# Mutating a minibinder against Endonuclease III

Target, Endonuclease III: MTAKGTYTLLLTLREPTTITFGAAGERDLAAGGYAYTGSAFGTGGFARIDRHRKLASGGQDVRHWHVDYLLGHPETALTDVLKTVGEDVECPVARTIATEATPIDGIGASDCDCDTHLAYAPDVEDLRQIVERAHESAQAGD

Starting binder, 94 residues: MAKKSSSRLTKREAEIAINALRKAAKKYGKKEEKYSLKEIRAAANYMYRLMRKEGLSKRKARVFSLPLEYALRRKLSVKRAVAYLIKYIEKEVR

Predicted complex (target, then binder):
Amino acid sequence: MTAKGTYTLLLTLREPTTITFGAAGERDLAAGGYAYTGSAFGTGGFARIDRHRKLASGGQDVRHWHVDYLLGHPETALTDVLKTVGEDVECPVARTIATEATPIDGIGASDCDCDTHLAYAPDVEDLRQIVERAHESAQAGD
Amino acid sequence: MAKKSSSRLTKREAEIAINALRKAAKKYGKKEEKYSLKEIRAAANYMYRLMRKEGLSKRKARVFSLPLEYALRRKLSVKRAVAYLIKYIEKEVR
């Protein structure tokens, strides 16, 4: 039984590198923290996060989504996942993160008005706090 | 599988980046507290162009101007932004 909702992956990139995000093209990425926001309202719900963890650990070679190219890079590590259960707030969360962190344009936003769902900060712990606030502000009230 | 990792900075390249950061802070940072998105991009682009002029590769100049954009989006004071970014740059020296 798998819950559904919105999530943000927190990643570290250990060294600067250039990543090709499939058809979205190249991005020159600085070392530091990255936040990727996605939704999990499909059949498996948050179980898709297990796929993200598997890809980050080197357990899968297939790339389907933009974030897969970053997750699968040898210099990345998945450090945390933050969730909002039951709410489809992907774009509001991504927008809020982009106001405080540095957006990496054009990643993961093919079906919405957002510029991007990927954002950068030099220190992943600073980014964690930004992401926490973004999820808190997007919730419909508890 | 294994990709050629991006290079870290040499000591000379770090000096170039730090000098560019200080010049960008002097040119853009005295307005305190509020930066529009256009001003943030202009400061980062100014730092980028300075690093390129001094010989850093396009890739290095791009990736080492991103932390300045972050600091300005976070509304750090000029002094804190410079200190934060120097610490960041120095961690990237080989």

The site on the target includes a loop around E15 and P16, a strand carrying acidic D28 and nonpolar L29, the stretch from A98 to P103, and a patch around Y120 and P122 beside D126. The starting binder covers it mainly with helix 3, joined by Y84 and Y88 of helix 4 and the loop residues R8 and R74.

All structures and outcomes here are predictions, with no measurements behind them. Each trial mutates the best design so far and is compared with it.

## Trial 1: Y70I

Y70I ranks lower and is dropped. The binder's Y70, in helix 3, rests against target A101, A121 and P122, while its backbone hydrogen-bonds to T102. The isoleucine variant cannot be placed reliably, so its contacts are unknown. A shorter, branched side chain probably covers this patch less well than a flat ring.

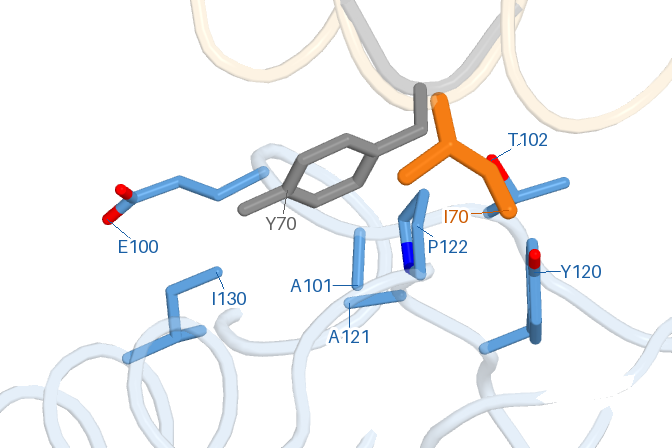
Y70I overlaid on the earlier pose, with the old side chain gray, the new one orange and target residues, including A101, T102, A121 and P122, blue. These views use one predicted model apiece and draw its polar contacts as dashes; the discussion ignores those that don't recur across predictions.

## Trial 2: F64W

The calculation disfavors F64W, so the starting design stays. F64, also in helix 3, only grazes target P16, and with tryptophan the binding pose becomes uncertain. The larger ring may be hard to accommodate, though such a marginal contact explains little.

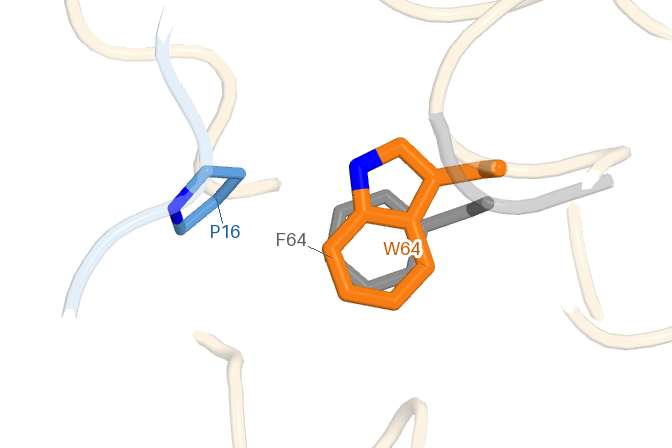
F64W beside target P16.

## Trial 3: F64Y+R74Q

F64Y+R74Q is predicted to improve binding and becomes the best design so far. Y64 skims target P16 just as phenylalanine did. The binder's R74 had a salt bridge to target E100 and lay against I130, but it also sat near the positive R133. Glutamine trades all this for a hydrogen bond to the E100 backbone, and the binder's R73 gains one to the backbone of target T99. Relief of charge repulsion could contribute, but this trial cannot separate the mutations.

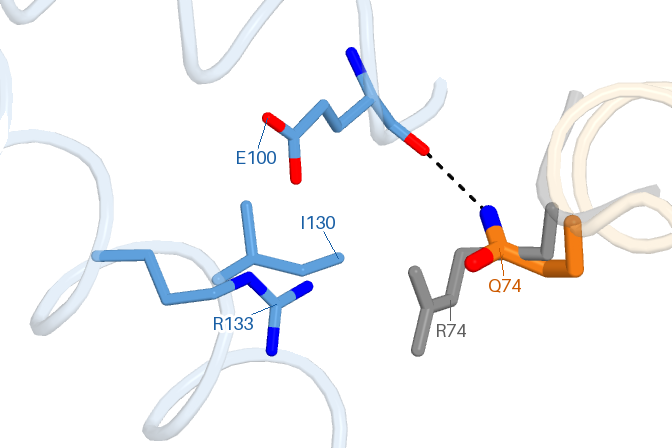
R74Q with target E100, I130 and R133.

## Trial 4: A44G

A44G is expected to hurt and is discarded. Neither residue at this helix 2 position keeps in contact with the target. Glycine generally destabilizes helices, so the cost may lie in the binder's own fold.

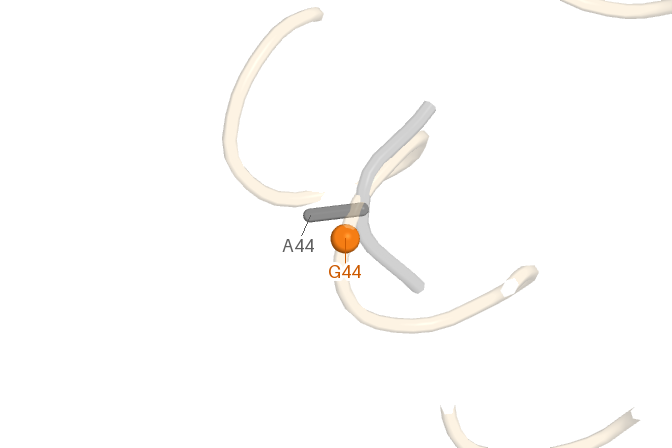
A44G, with no target residue close enough to draw.

## Trial 5: R62A+Y84F

This pair scores below the best design so far and is not kept. A62 in helix 3 still touches target D28, and F84 in helix 4 still rests on P122. Elsewhere, the binder's R8 gains a salt bridge to target E15 and its V63 meets L29, but hydrogen bonds from R73 to target T99 and from Y88 to target Y120 disappear. Losing a positive charge beside an aspartate could matter, as could losing the tyrosine hydroxyl.

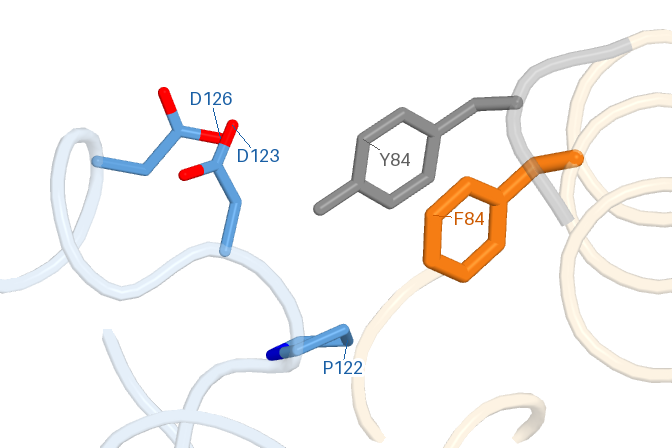
Y84F near target P122, D123 and D126.

## Trial 6: I86V

I86V ranks about level, so isoleucine stays. This helix 4 position has no lasting target contact before or after, and the binder seems to tolerate a slightly smaller nonpolar side chain there.

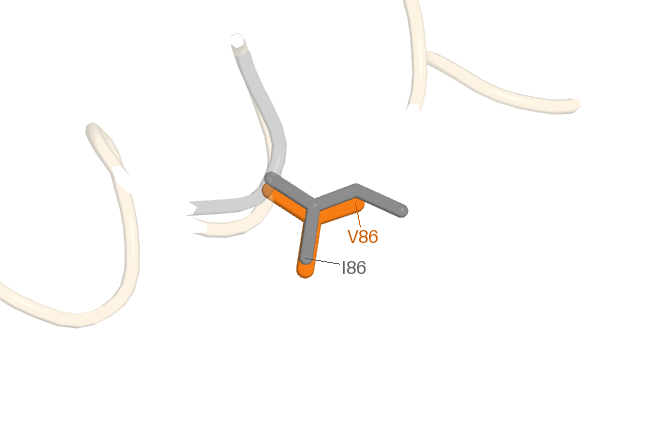
I86V, with no target residue within drawing range.

## Trial 7: P67H+E69M

P67H+E69M is predicted to impair binding sharply and is rejected. In helix 3, P67 brushes target Y120 and P122, and E69 brushes T102. The variant has no dependable pose. Histidine might crowd a spot that suits compact proline, but methionine and the lost negative charge could also be responsible.

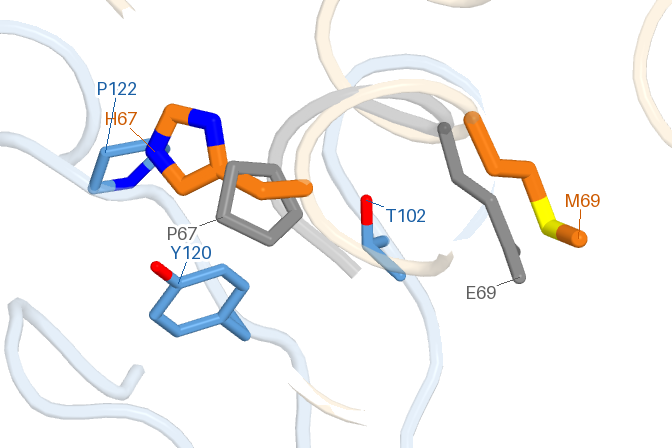
P67H+E69M laid onto the earlier pose, with target T102, Y120 and P122.

## Trial 8: Y84H

Y84H scores below the best design so far, and tyrosine remains. Histidine gives up the packing on target P122, and the binder's nearby Y88 loses its hydrogen bond to target Y120. Phenylalanine retained the P122 contact in trial 5, suggesting that the smaller, more polar histidine ring is a poorer partner for this proline.

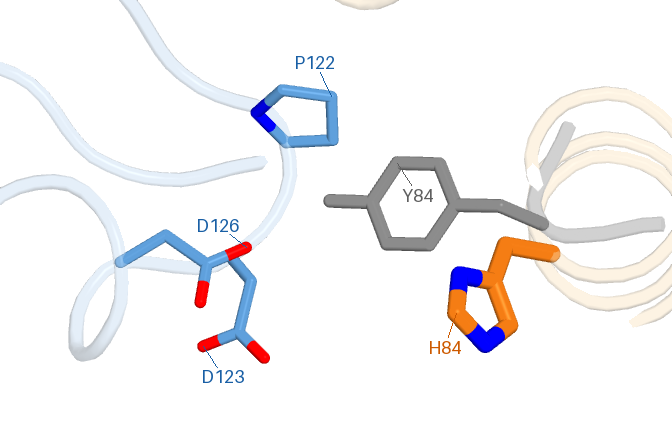
Y84H with target P122, D123 and D126.

## Trial 9: R62N+R73E

R62N+R73E ranks far lower and is set aside. Both arginines belong to helix 3: R62 lies against target D28, while R73 packs on P103 and hydrogen-bonds to the backbone of A98, T99 and A101. No reliable complex emerges for the variant. Glutamate cannot donate hydrogen bonds to backbone carbonyls, and the pair makes the binder less positive against an acidic surface. Either effect could contribute.

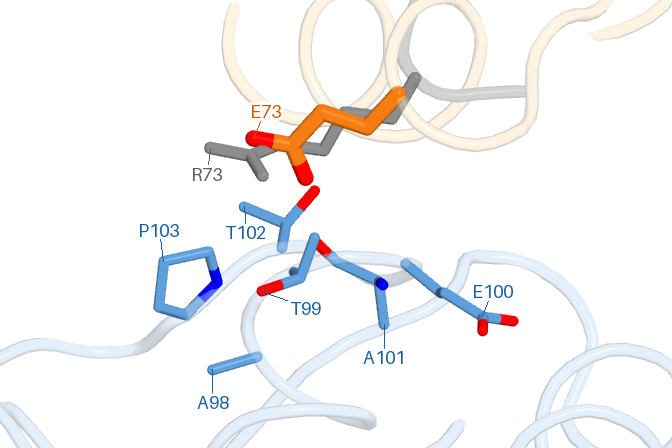
R73E superimposed on the earlier pose, beside target A98 through P103.

## Trial 10: S7V

S7V is strongly disfavored by the calculation, so serine stays. S7 lies in the binder's N-terminal loop against target P16, and valine leaves the pose unresolved. Its branching may crowd the proline or restrict the shape the loop needs.

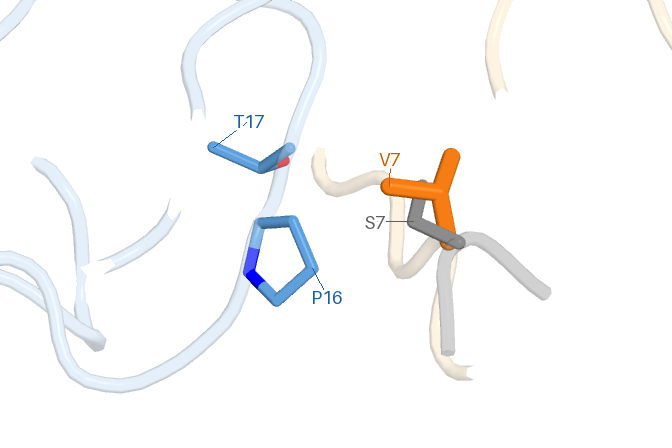
S7V next to target P16 and T17.

## Trial 11: R59Y+E92P

R59Y+E92P is expected to hurt and is not adopted. R59 in helix 3 leans on target D28, and E92 in helix 4 just reaches P16 and A31. The variant's placement is uncertain. Tyrosine removes a charge suited to the acidic strand, and proline may disrupt the end of helix 4, so the blame cannot be assigned.

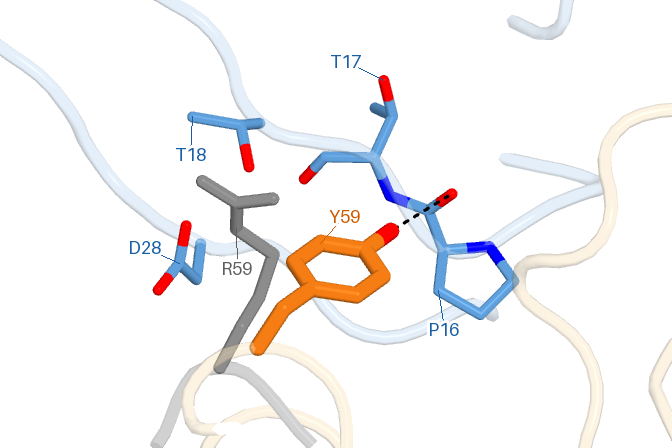
R59Y near target P16, T17, T18 and D28.

## Trial 12: R59Q+Y88L

The calculation puts R59Q+Y88L far below the best design so far, and it is dropped. Glutamine removes the positive charge beside target D28. The binder's Y88 packs on target P122 and hydrogen-bonds to Y120 and the A31 backbone, bonds that a leucine side chain cannot form. Either loss may matter, but there is no trustworthy pose to inspect.

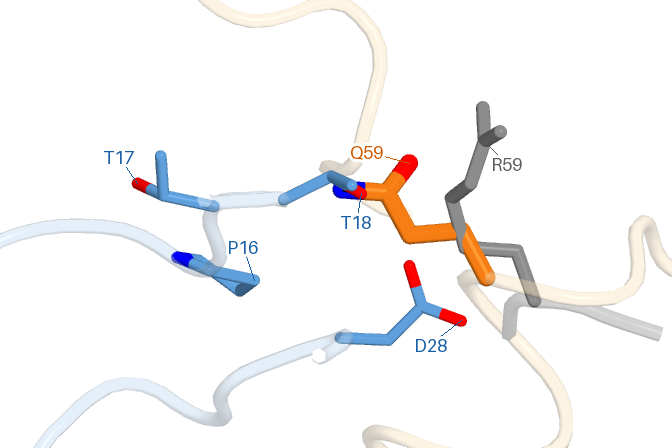
R59Q with target P16, T17, T18 and D28.

## Trial 13: Q74R+E92Q

Q74R+E92Q ranks higher and is carried forward. The restored R74 regains its salt bridge to target E100 and its packing on I130, along with the nearness to R133. Q92 touches target P16 and A31 as lightly as glutamate did. The binder's R8 picks up target E15 and P16, and its R59 meets T18, while R73 loses its hydrogen bond to target T99.

Both mutations make the binder more positive, which plausibly suits this acidic site. Since pairs containing R74Q and Q74R have each been favored, neither residue is established as the better choice at 74.

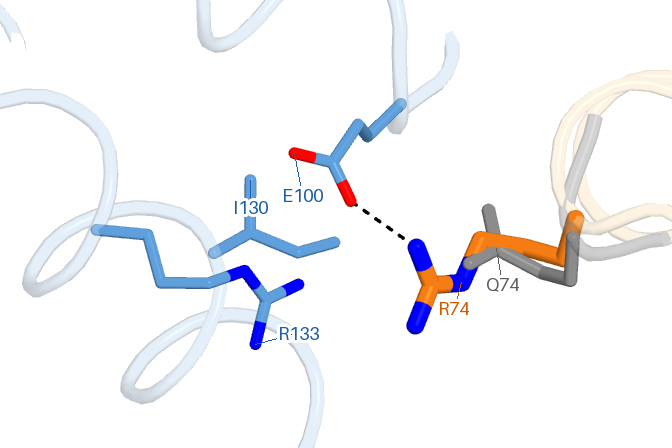
Q74R with target E100, I130 and R133.

## Trial 14: Y64F

Y64F is predicted to impair binding, so Y64 is retained. Both rings make only glancing contact with target P16. The binder's V63 gains packing on that proline, but its R8 loses P16 and a hydrogen bond to the target's R14 backbone, and R59 loses target T18. This single mutation shows that tyrosine is preferred in this background, perhaps because its hydroxyl helps position nearby parts of the binder.

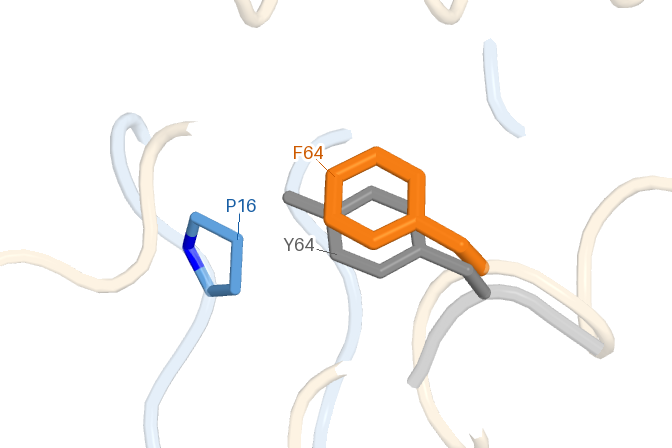
Y64F beside target P16.

## Trial 15: Y70W

Y70W scores far above the best design so far and replaces it. Tryptophan keeps the backbone hydrogen bond to target T102 and the packing on A121 and P122. It gives up A101 but reaches D126, packing against it and forming a hydrogen bond, presumably through the indole NH. The binder's R59 also gains a salt bridge to target E26. Together with Y70I, this suggests that the patch suits a broad aromatic ring with a well-placed donor.

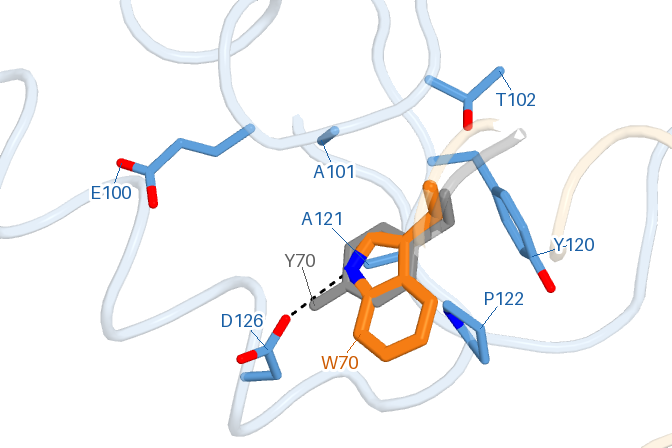
Y70W among target A101, T102, A121, P122 and D126.

## Trial 16: R8Q+L66A

R8Q+L66A is expected to hurt badly and is discarded. The binder's R8 forms a salt bridge with target E15, hydrogen-bonds to the R14 backbone and rests on P16. L66, in helix 3, packs against target L29, I104 and Y120, with a backbone hydrogen bond to T102. The variant cannot be positioned with confidence. It loses both a complementary charge and nonpolar bulk, and their separate costs are unknown.

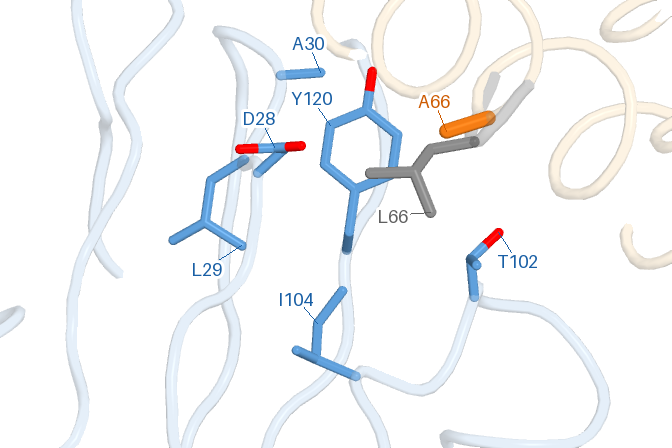
L66A with target L29, A30, T102, I104 and Y120.

## Trial 17: M47Y

M47Y is favored by the calculation and is kept. Neither methionine nor tyrosine at this helix 2 position makes a persistent target contact, although the binder's R73 gains packing on target T99 and A101. Tyrosine may support the fold behind the interface, but the contacts do not establish a reason.

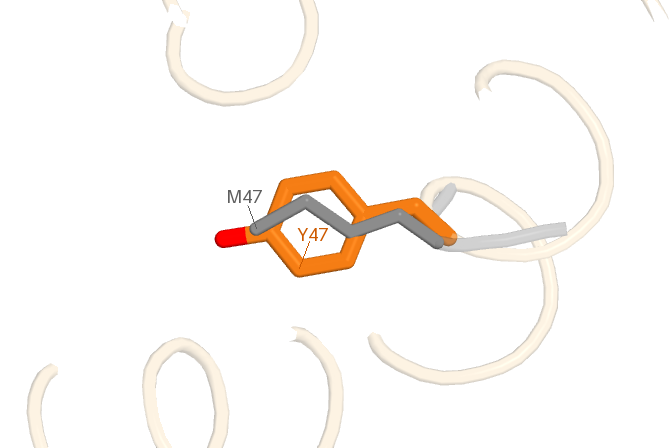
M47Y, with no target residue near enough to show.

## The final design

The best design overall carries M47Y+F64Y+Y70W+E92Q, with position 74 back at arginine. It ranks far above the start, and its interface is predicted with confidence.

Final sequence: MAKKSSSRLTKREAEIAINALRKAAKKYGKKEEKYSLKEIRAAANYYYRLMRKEGLSKRKARVYSLPLEWALRRKLSVKRAVAYLIKYIEKQVR

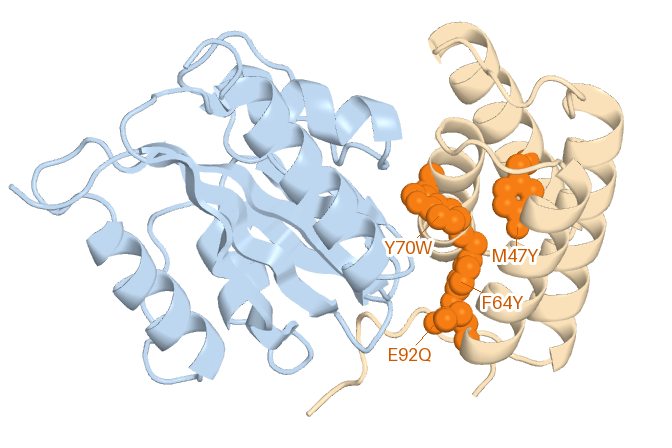
The final complex, with the target pale blue, the binder pale orange and side chains that differ from the start as orange spheres.

## What this target wants from a binder

The predictions favor a nonpolar and aromatic center. Tryptophan at binder position 70, packing on target A121 and P122 and hydrogen-bonding to D126, gives the largest gain from a single mutation. Binder V63 and L66 cover target L29 and A30, while Y84 and Y88 rest on P122, with Y88 also bonding to Y120 and the A31 backbone.

Around this center, the favored design sets arginines against acidic groups and backbone carbonyls. Binder R8 meets target E15, R59 meets E26 and D28, R62 meets D28, R73 follows the stretch from A98 to P103, and R74 meets E100 and D126. These arginines, like L66 and Y88, are only mutated in pairs, so their individual importance is inferred, and the preference at 74 remains open.

The calculations also favor small serine at binder position 7, and tyrosine at 64 and 47 despite little or no direct contact. They argue against isoleucine at 70, tryptophan at 64, histidine at 84, valine at 7 and glycine at 44. Changing P67 and E69 together, or removing the arginines at 8, 59, 62 or 73 in the combinations tried, is also predicted to impair binding.